# Nanobody variants against an ABC-type transport auxiliary lipoprotein

Target, an ABC-type transport auxiliary lipoprotein component domain-containing protein from Pseudomonadaceae: MAFPRKIMLAAAVLLLAACRSDPIQFHTLSPTSTSAQSASAVQRGNVEVQIETISIPPQVDRQQIVVRQSDSSLAILEGHWWGASLVDEMRSALAQQLPDQGAARKVSVRLDVQRLDSLPGQYALIDVNWRLRDLDTDARPLLYCRSRLQTAAGVSIDEIVIAHQQNLRQLAAEITQAASNTAWRCSSSS

Starting nanobody, numbered sequentially along the chain: QVQLVESGGGLVQAGASLRLSCAASGSFSSSPLYVMGWYRQAPGKQRELVAAILTIYGEENYADSVKGRFTISRDRAKNMVYLQMNSLKPEDTAVYYCNFGNYIDSKFILSWGQGTQVTVSS

Structure prediction before any mutation:
Amino acid sequence: MAFPRKIMLAAAVLLLAACRSDPIQFHTLSPTSTSAQSASAVQRGNVEVQIETISIPPQVDRQQIVVRQSDSSLAILEGHWWGASLVDEMRSALAQQLPDQGAARKVSVRLDVQRLDSLPGQYALIDVNWRLRDLDTDARPLLYCRSRLQTAAGVSIDEIVIAHQQNLRQLAAEITQAASNTAWRCSSSS
Amino acid sequence: QVQLVESGGGLVQAGASLRLSCAASGSFSSSPLYVMGWYRQAPGKQRELVAAILTIYGEENYADSVKGRFTISRDRAKNMVYLQMNSLKPEDTAVYYCNFGNYIDSKFILSWGQGTQVTVSS
């Protein structure tokens, strides 16, 4: 028995469609929220904070989101990507939370991220060394601080990303508090 | 794909206990690293995490609102996850969903159940 050409062509199209991979889901660290938490961070001081550089661990320095599966294993998710480079995502997210205008004092911050862990169903973690420089005077020494921030997260990748957003909000608050502290001291944790 | 069926919901008085069960069936990844969880959604509210368990290590995660009252557990041999809910409050009224996340071919696949209603009257 010979199949009609239309049936054979339809079968070929169905087979090609069955081989499609799922679309990549893109994620961002920059929420669209104008929440009171963002306003509270800006209200903490009369300072302007500029970001110098952000460095991140090589194992997460990629567009794909990296999750920790165990003590010894990572998964590089081919279906879940950052919207831009991870450094650019972090820069944009922190810049939205840091005070940026009308300040009596200007400071810059360098961030050296030591760990960035994503554990679906458990938590998101950032462990970061950061350094403040007073841009208005040479009389103050460099201020060296460390933040280790952990936010509980649900099982989805979206929830992990939201947990990282919370960690960055808290990091921005700690940087702002240290920058506006007249004693030129780190604000809290680690 | 994993198919999930919740059971054990119902109407109870404040202070009572319920135990929810979730049966998982279908094609499983042979990966030993996956997570199971319970979420809930009250009318007009966003779905929220209640509890999760990392199946290989047994590490548990609870929402602050349920710590000390709810306990998540699993039976790996039967592909079951449970939620023991003690000291129930009217605020616990919601549809409860179980879920299952696993890694297949560098993809994180998340499956959801249909939900079971829990109603706690004052």

All structures and effects on binding here are computed predictions, not measurements.

## Variant 1

Q: Phe108 in the binder's CDR3 lies against target Leu77, Pro120, Val155 and Ile157. Is binding preserved with Phe108 to Ile?

A: No, predicted binding falls sharply, and the starting design remains the parent. The model cannot place the variant reliably. A shorter, branched side chain probably cannot span this hydrophobic patch as the ring does.

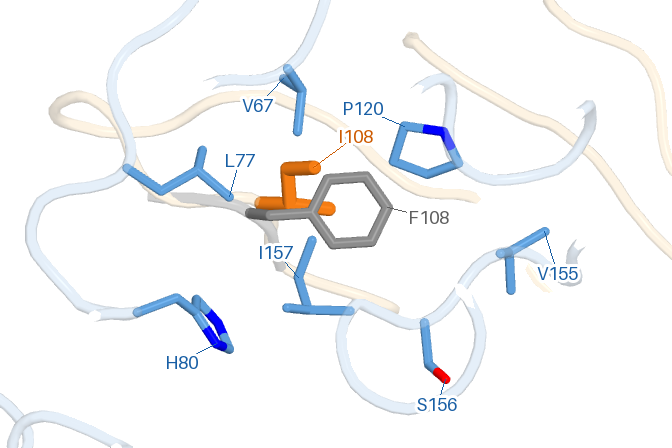
Phe108 to Ile, with the old side chain gray, the new one orange and target residues, including Leu77, Pro120 and Ile157, blue. Throughout, dashed lines are the polar contacts of just the one model drawn; the description keeps to bonds found in a majority of the models.

## Variant 2

Q: CDR2's Glu59 makes a backbone hydrogen bond to target Gln122, and CDR3's Tyr103 touches target Val67, Gln69, Ala75 and Leu77. Is binding lower or higher after Glu59 to Ile plus Tyr103 to Gln?

A: Much lower, the model predicts, so the parent stays. No dependable binding geometry emerges. Losing an aromatic ring from a mostly nonpolar surface could be responsible, but the two mutations cannot be separated.

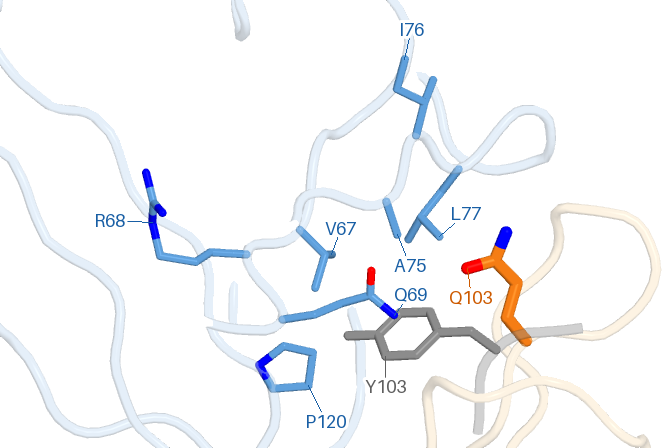
Tyr103 to Gln beside target Val67, Gln69, Ala75 and Leu77.

## Variant 3

Q: CDR2's Tyr57 rests on target Ser70. What does Tyr57 to Ser do to the strength of the complex?

A: It is predicted to strengthen it, and this variant becomes the parent. Ser57 has no consistent target contact, so new interactions do not explain the gain. A small side chain may simply fit this polar spot more easily.

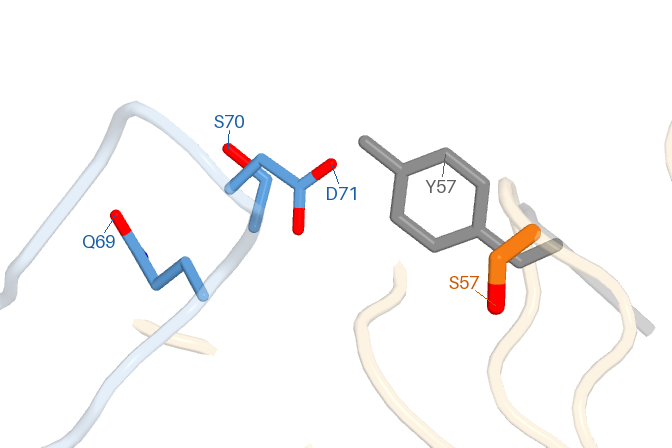
Tyr57 to Ser near target Gln69, Ser70 and Asp71.

## Variant 4

Q: The parent's Phe108 contacts target Leu77, Pro120 and Ile157. Should I prioritize Phe108 to Tyr?

A: Yes, predicted binding rises, and Tyr108 is carried forward. It keeps those contacts, reaches target Val155 and hydrogen-bonds to that residue's backbone. Binder Asn99 also meets Val155. The hydroxyl likely adds a polar anchor while preserving the ring's fit.

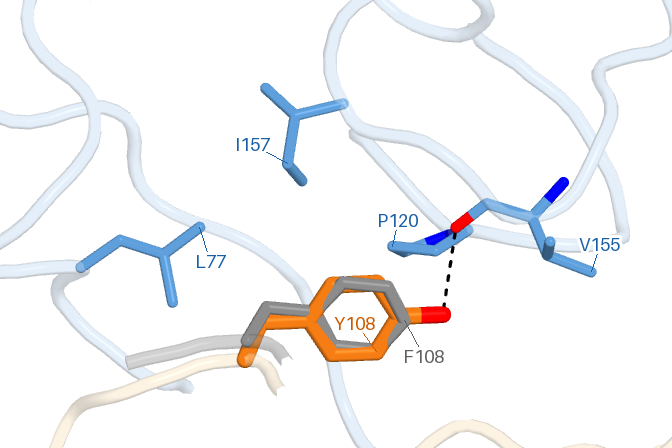
Phe108 to Tyr among target Leu77, Pro120, Val155 and Ile157.

## Variant 5

Q: Binder Glu59 touches target Gln122 and makes a backbone hydrogen bond to it, while CDR3's Ser106 pairs backbones with target Glu78. Is Glu59 to Ser plus Ser106 to Phe a downgrade?

A: No, it is essentially a lateral move in predicted binding, and the parent stays. Ser59 adds a hydrogen bond to Gln122, and Phe106 leans on Glu78. Both backbone bonds survive, which may explain why such different side chains are tolerated.

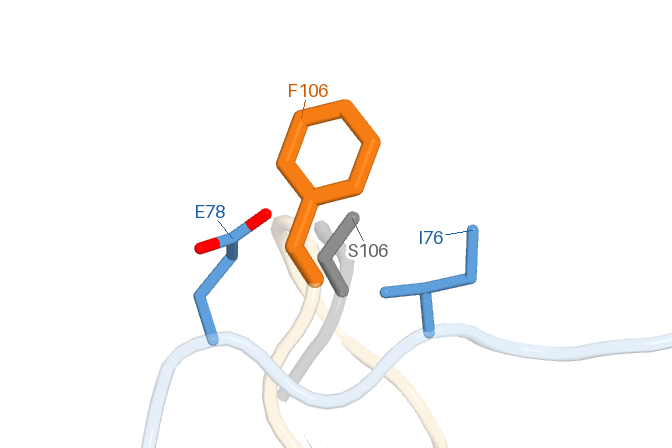
Ser106 to Phe beside target Ile76 and Glu78.

## Variant 6

Q: CDR3's Leu110 covers target Val155 and Ser156. Does binding hold up with Leu110 to Glu?

A: No, it is predicted to drop steeply, and the mutation is discarded. Glu110 touches only Ser156, and binder Tyr34 loses its hold on target Pro120. A charged carboxylate is probably a poor cover for the nonpolar Val155.

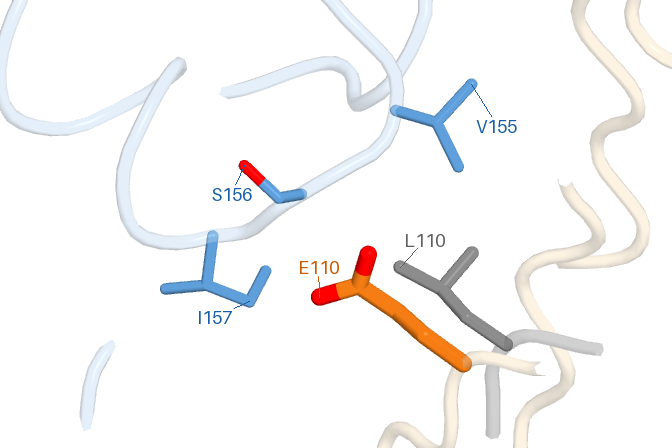
Leu110 to Glu beside target Val155, Ser156 and Ile157.

## Variant 7

Q: Binder Tyr108 touches target Leu77, Pro120, Val155 and Ile157 and hydrogen-bonds to Val155's backbone. Is binding lower or higher after Tyr108 to Trp?

A: Far lower in the prediction, so Tyr108 stays. Trp108 retains the hydrogen bond but no longer nestles against Leu77 or Val155, and binder Tyr34 lets go of target Pro120. The double ring seems too bulky for this site.

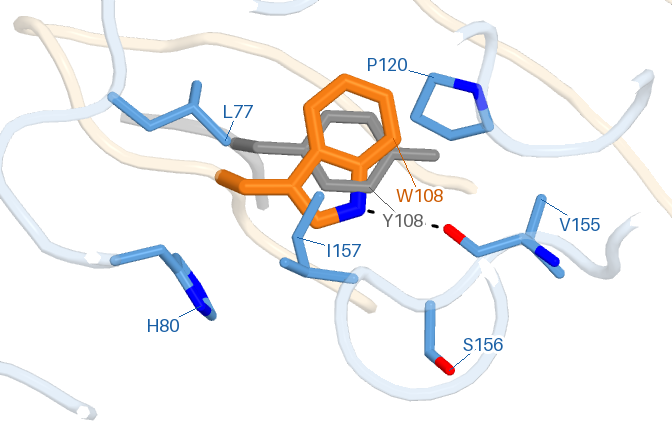
Tyr108 to Trp among target Leu77, Pro120, Val155 and Ile157.

## Variant 8

Q: In CDR3, Asn99 touches target Val155 and Ser106 pairs backbones with target Glu78. How does Asn99 to Tyr plus Ser106 to Thr affect the complex?

A: It greatly weakens the modelled complex, and neither mutation is kept. Both positions retain their partners, but binder Leu49 loses target Gly154 and binder Asn61 loses its bond to target Ala153's backbone. The larger Tyr99 may displace that loop, though neither mutation is tested alone.

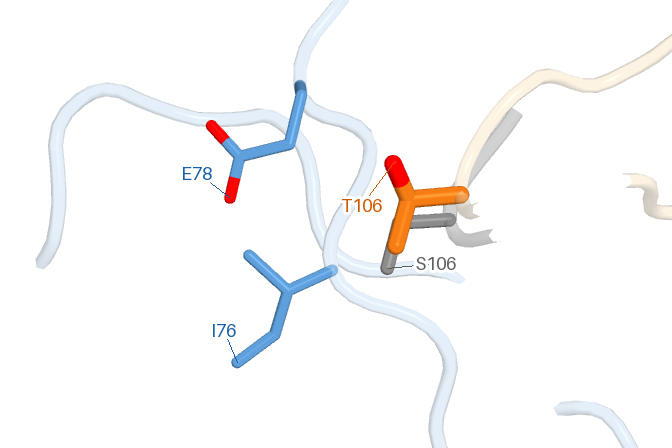
Ser106 to Thr beside target Ile76 and Glu78.

## Variant 9

Q: CDR1's Tyr34 touches target Gln69 and Pro120, hydrogen-bonding to the latter's backbone, while CDR3's Lys107 only grazes target Glu78. Does Tyr34 to Ile plus Lys107 to Arg deserve priority?

A: Yes, predicted binding improves, making this the new parent. Ile34 sits against target Val67 and Pro120, and Arg107 reaches target Gly79 and hydrogen-bonds to target Asp22's backbone. Binder Ala52 gains a backbone bond to target Gln122 and binder Leu54 meets target Leu119, though a few other contacts lapse. A snugger nonpolar fit and arginine's reach could both contribute.

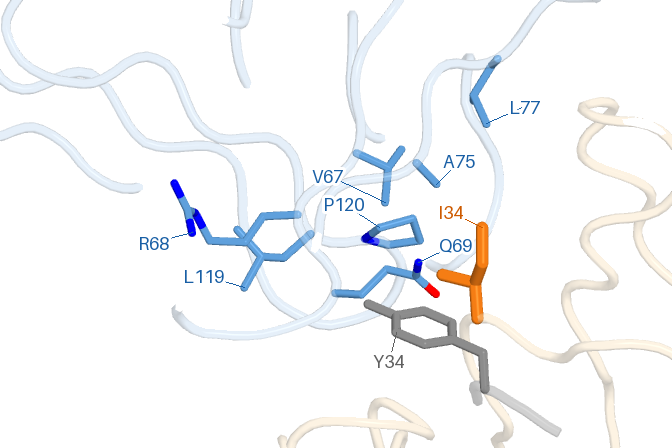
Tyr34 to Ile near target Val67, Gln69 and Pro120.

## Variant 10

Q: CDR2's Ile56 lies against target Gln69. Should Ile56 to Thr be considered a downgrade from the parent?

A: Yes, a predicted downgrade, so Ile56 stays. Thr56 hydrogen-bonds to Gln69's backbone, but binder Ile34 loses target Val67 and Pro120, and binder Ser57 loses a contact with target Ser70. The new bond apparently does not repay the lost packing.

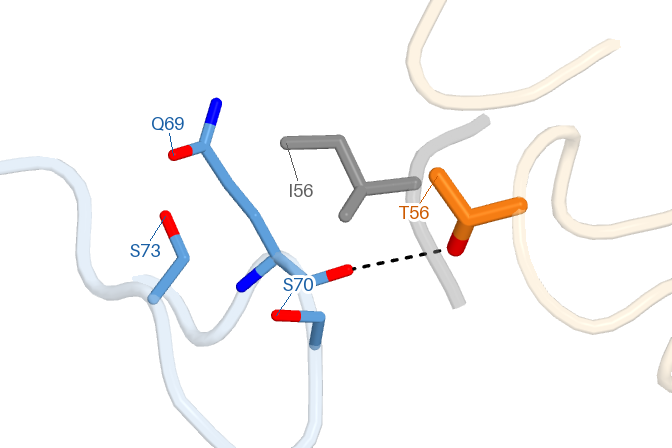
Ile56 to Thr near target Gln69, Ser70 and Ser73.

## Variant 11

Q: CDR1's Val35 touches target Pro120 and Val155, and CDR2's Leu54 touches target Leu119 and Gln122. Is binding preserved with Val35 to Ala plus Leu54 to Gly?

A: Yes, predicted binding is essentially preserved, and the parent is unchanged. Ala35 keeps both partners, while Gly54 merely brushes target Pro120, Gly121 and Gln122. Gains elsewhere, such as binder Leu49 meeting target Gly154, may offset the losses.

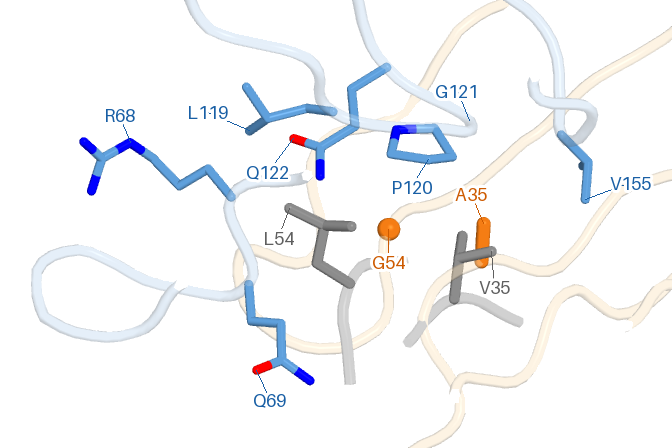
Val35 to Ala and Leu54 to Gly near target Leu119, Pro120, Gln122 and Val155.

## Variant 12

Q: Binder Tyr103 lies along target Ala75, Ile76 and Leu77 and hydrogen-bonds to Ile76's backbone. Is binding lower or higher after Tyr103 to Val?

A: Predicted binding is much lower, and the parent stays. The model finds no convincing arrangement for the complex. Valine lacks tyrosine's reach and hydroxyl, suggesting that hydrophobicity alone is insufficient here.

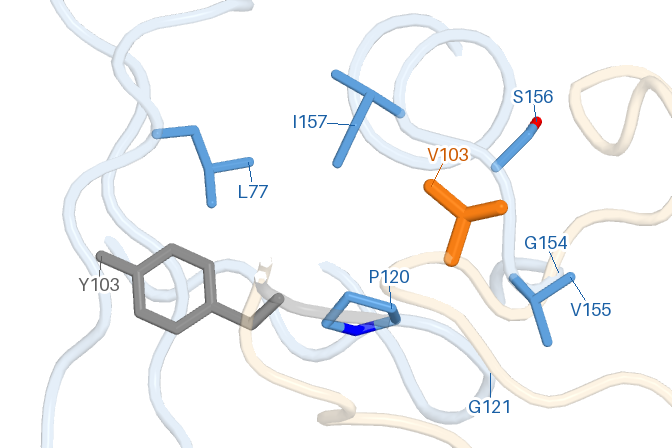
Tyr103 to Val, laid onto the parent's pose, with target Leu77, Pro120 and Val155.

## Variant 13

Q: Binder Leu54 contacts target Leu119 and Gln122. What does Leu54 to Val do to the strength of the complex?

A: It weakens it in the model, so Leu54 remains. Val54 touches only Gln122, binder Ile34 loses target Val67 and Pro120, and binder Ala52 loses its bond to Gln122. Since glycine was tolerated alongside Ala35, the trouble may be valine's branching near the backbone more than its shorter reach.

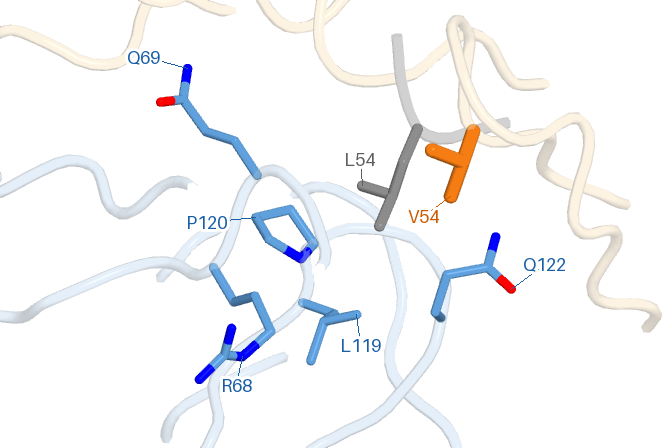
Leu54 to Val near target Leu119, Pro120 and Gln122.

## Variant 14

Q: Binder Ser106 touches and pairs backbones with target Glu78, and binder Leu110 covers target Val155 and Ser156. Should I prioritize Ser106 to Val plus Leu110 to Pro?

A: No, predicted binding falls heavily, and both are dropped. Val106 leaves Glu78 for target Asp22 and Gly79, while Pro110 makes no lasting target contact. Proline's rigid backbone may reshape CDR3, but either mutation could contribute.

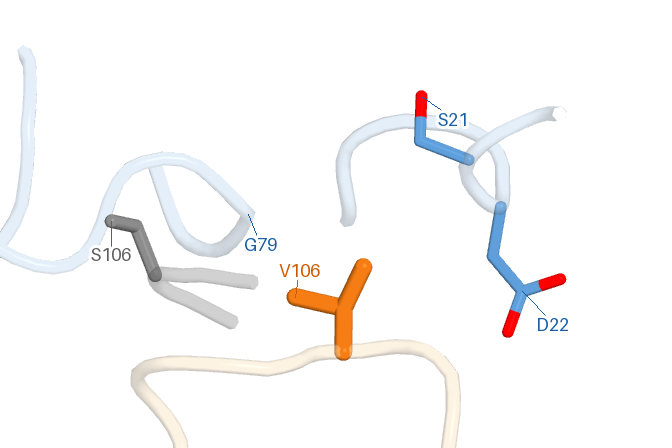
Ser106 to Val, with the parent laid onto the new pose, near target Ser21, Asp22 and Gly79.

## Variant 15

Q: The parent's Tyr103 spans target Ala75 to Leu77 and bonds to Ile76's backbone. Is Tyr103 to Ser a downgrade?

A: Yes, a large predicted downgrade, so Tyr103 is retained. The binder's placement becomes uncertain. Serine offers a hydroxyl without a ring to position it, and together with the valine result this suggests that the long aromatic side chain matters.

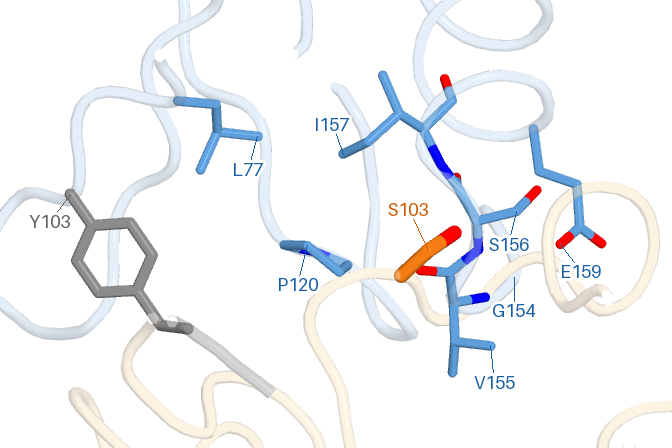
Tyr103 to Ser, laid onto the parent's pose, with target Leu77, Pro120 and Val155.

## Variant 16

Q: Binder Tyr108 contacts target Leu77, Pro120, Val155 and Ile157 and bonds to Val155's backbone. Is binding preserved on reverting Tyr108 to Phe?

A: Yes, it is predicted to be about the same, and the parent stays. Phe108 keeps only Leu77 and Ile157 and lacks the hydrogen bond. The contacts do not explain why this costs so little. The hydroxyl's earlier benefit may depend on the surrounding sequence, with ring size mattering more.

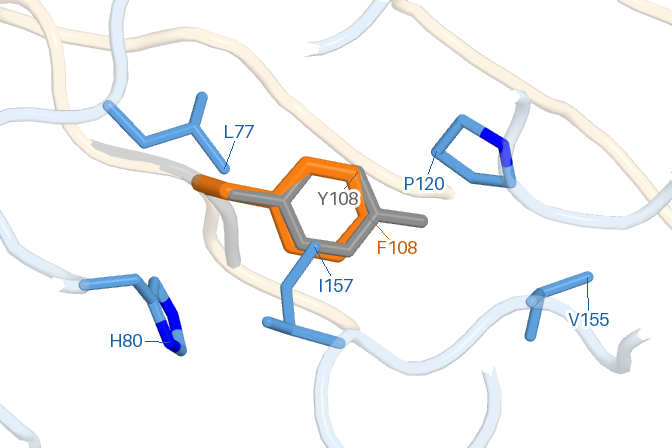
Tyr108 to Phe among target Leu77, Pro120, Val155 and Ile157.

## Variant 17

Q: CDR2's Ala52 sits against target Gly121 and makes a backbone hydrogen bond to target Gln122. Is binding lower or higher after Ala52 to Leu?

A: Far lower, by the model's estimate, so Ala52 stays. Leu52 touches Gly121 and target Val155, but the Gln122 bond disappears, and binder Ile34 and Val35 both lose target Pro120. The added bulk probably pushes the binder off this loop.

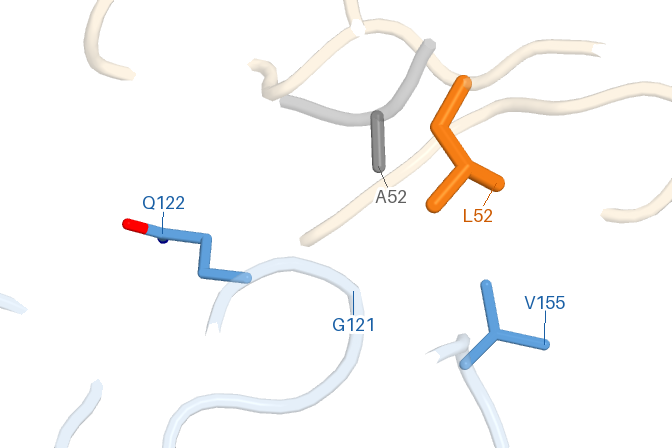
Ala52 to Leu near target Gly121, Gln122 and Val155.

## What this target wants from a binder

The best design is variant 9, which carries Tyr34 to Ile, Tyr57 to Ser, Lys107 to Arg and Phe108 to Tyr. It is predicted to bind far better than the starting nanobody, with a confidently modelled interface.

Final sequence: QVQLVESGGGLVQAGASLRLSCAASGSFSSSPLIVMGWYRQAPGKQRELVAAILTISGEENYADSVKGRFTISRDRAKNMVYLQMNSLKPEDTAVYYCNFGNYIDSRYILSWGQGTQVTVSS

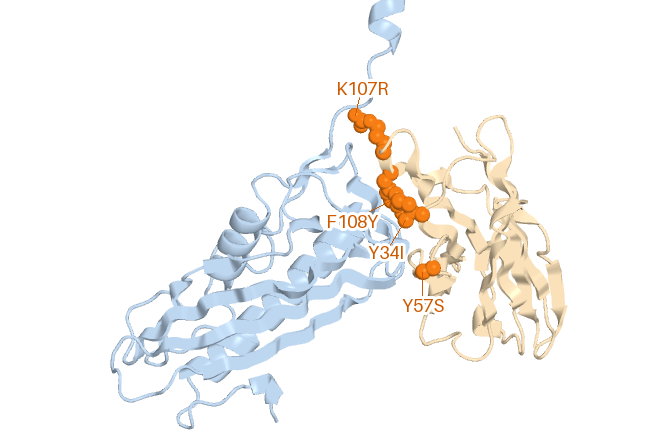
The whole final complex, with the target pale blue, the binder pale orange and the side chains that differ from the start as orange spheres.

The predictions favor two aromatic anchors in the binder's CDR3: Tyr103 along target Ala75 to Leu77, and Tyr or Phe at 108 in the hydrophobic patch around target Leu77 and Ile157. They also favor nonpolar Leu110 over target Val155, Ile56 against target Gln69, and small side chains at binder positions 52 and 57. Ile34, facing target Val67 and Pro120, and Arg107, reaching target Asp22, are favored as a pair. Binder positions 59 and 106 bond through their backbones and tolerate at least one joint substitution.

The predictions argue against shrinking Tyr103, placing Ile or Trp at 108, putting a negative charge at 110, crowding position 52, or using Val at 54 or Thr at 56. A new hydrogen bond is not expected to help if it comes at the cost of the packing around target Pro120.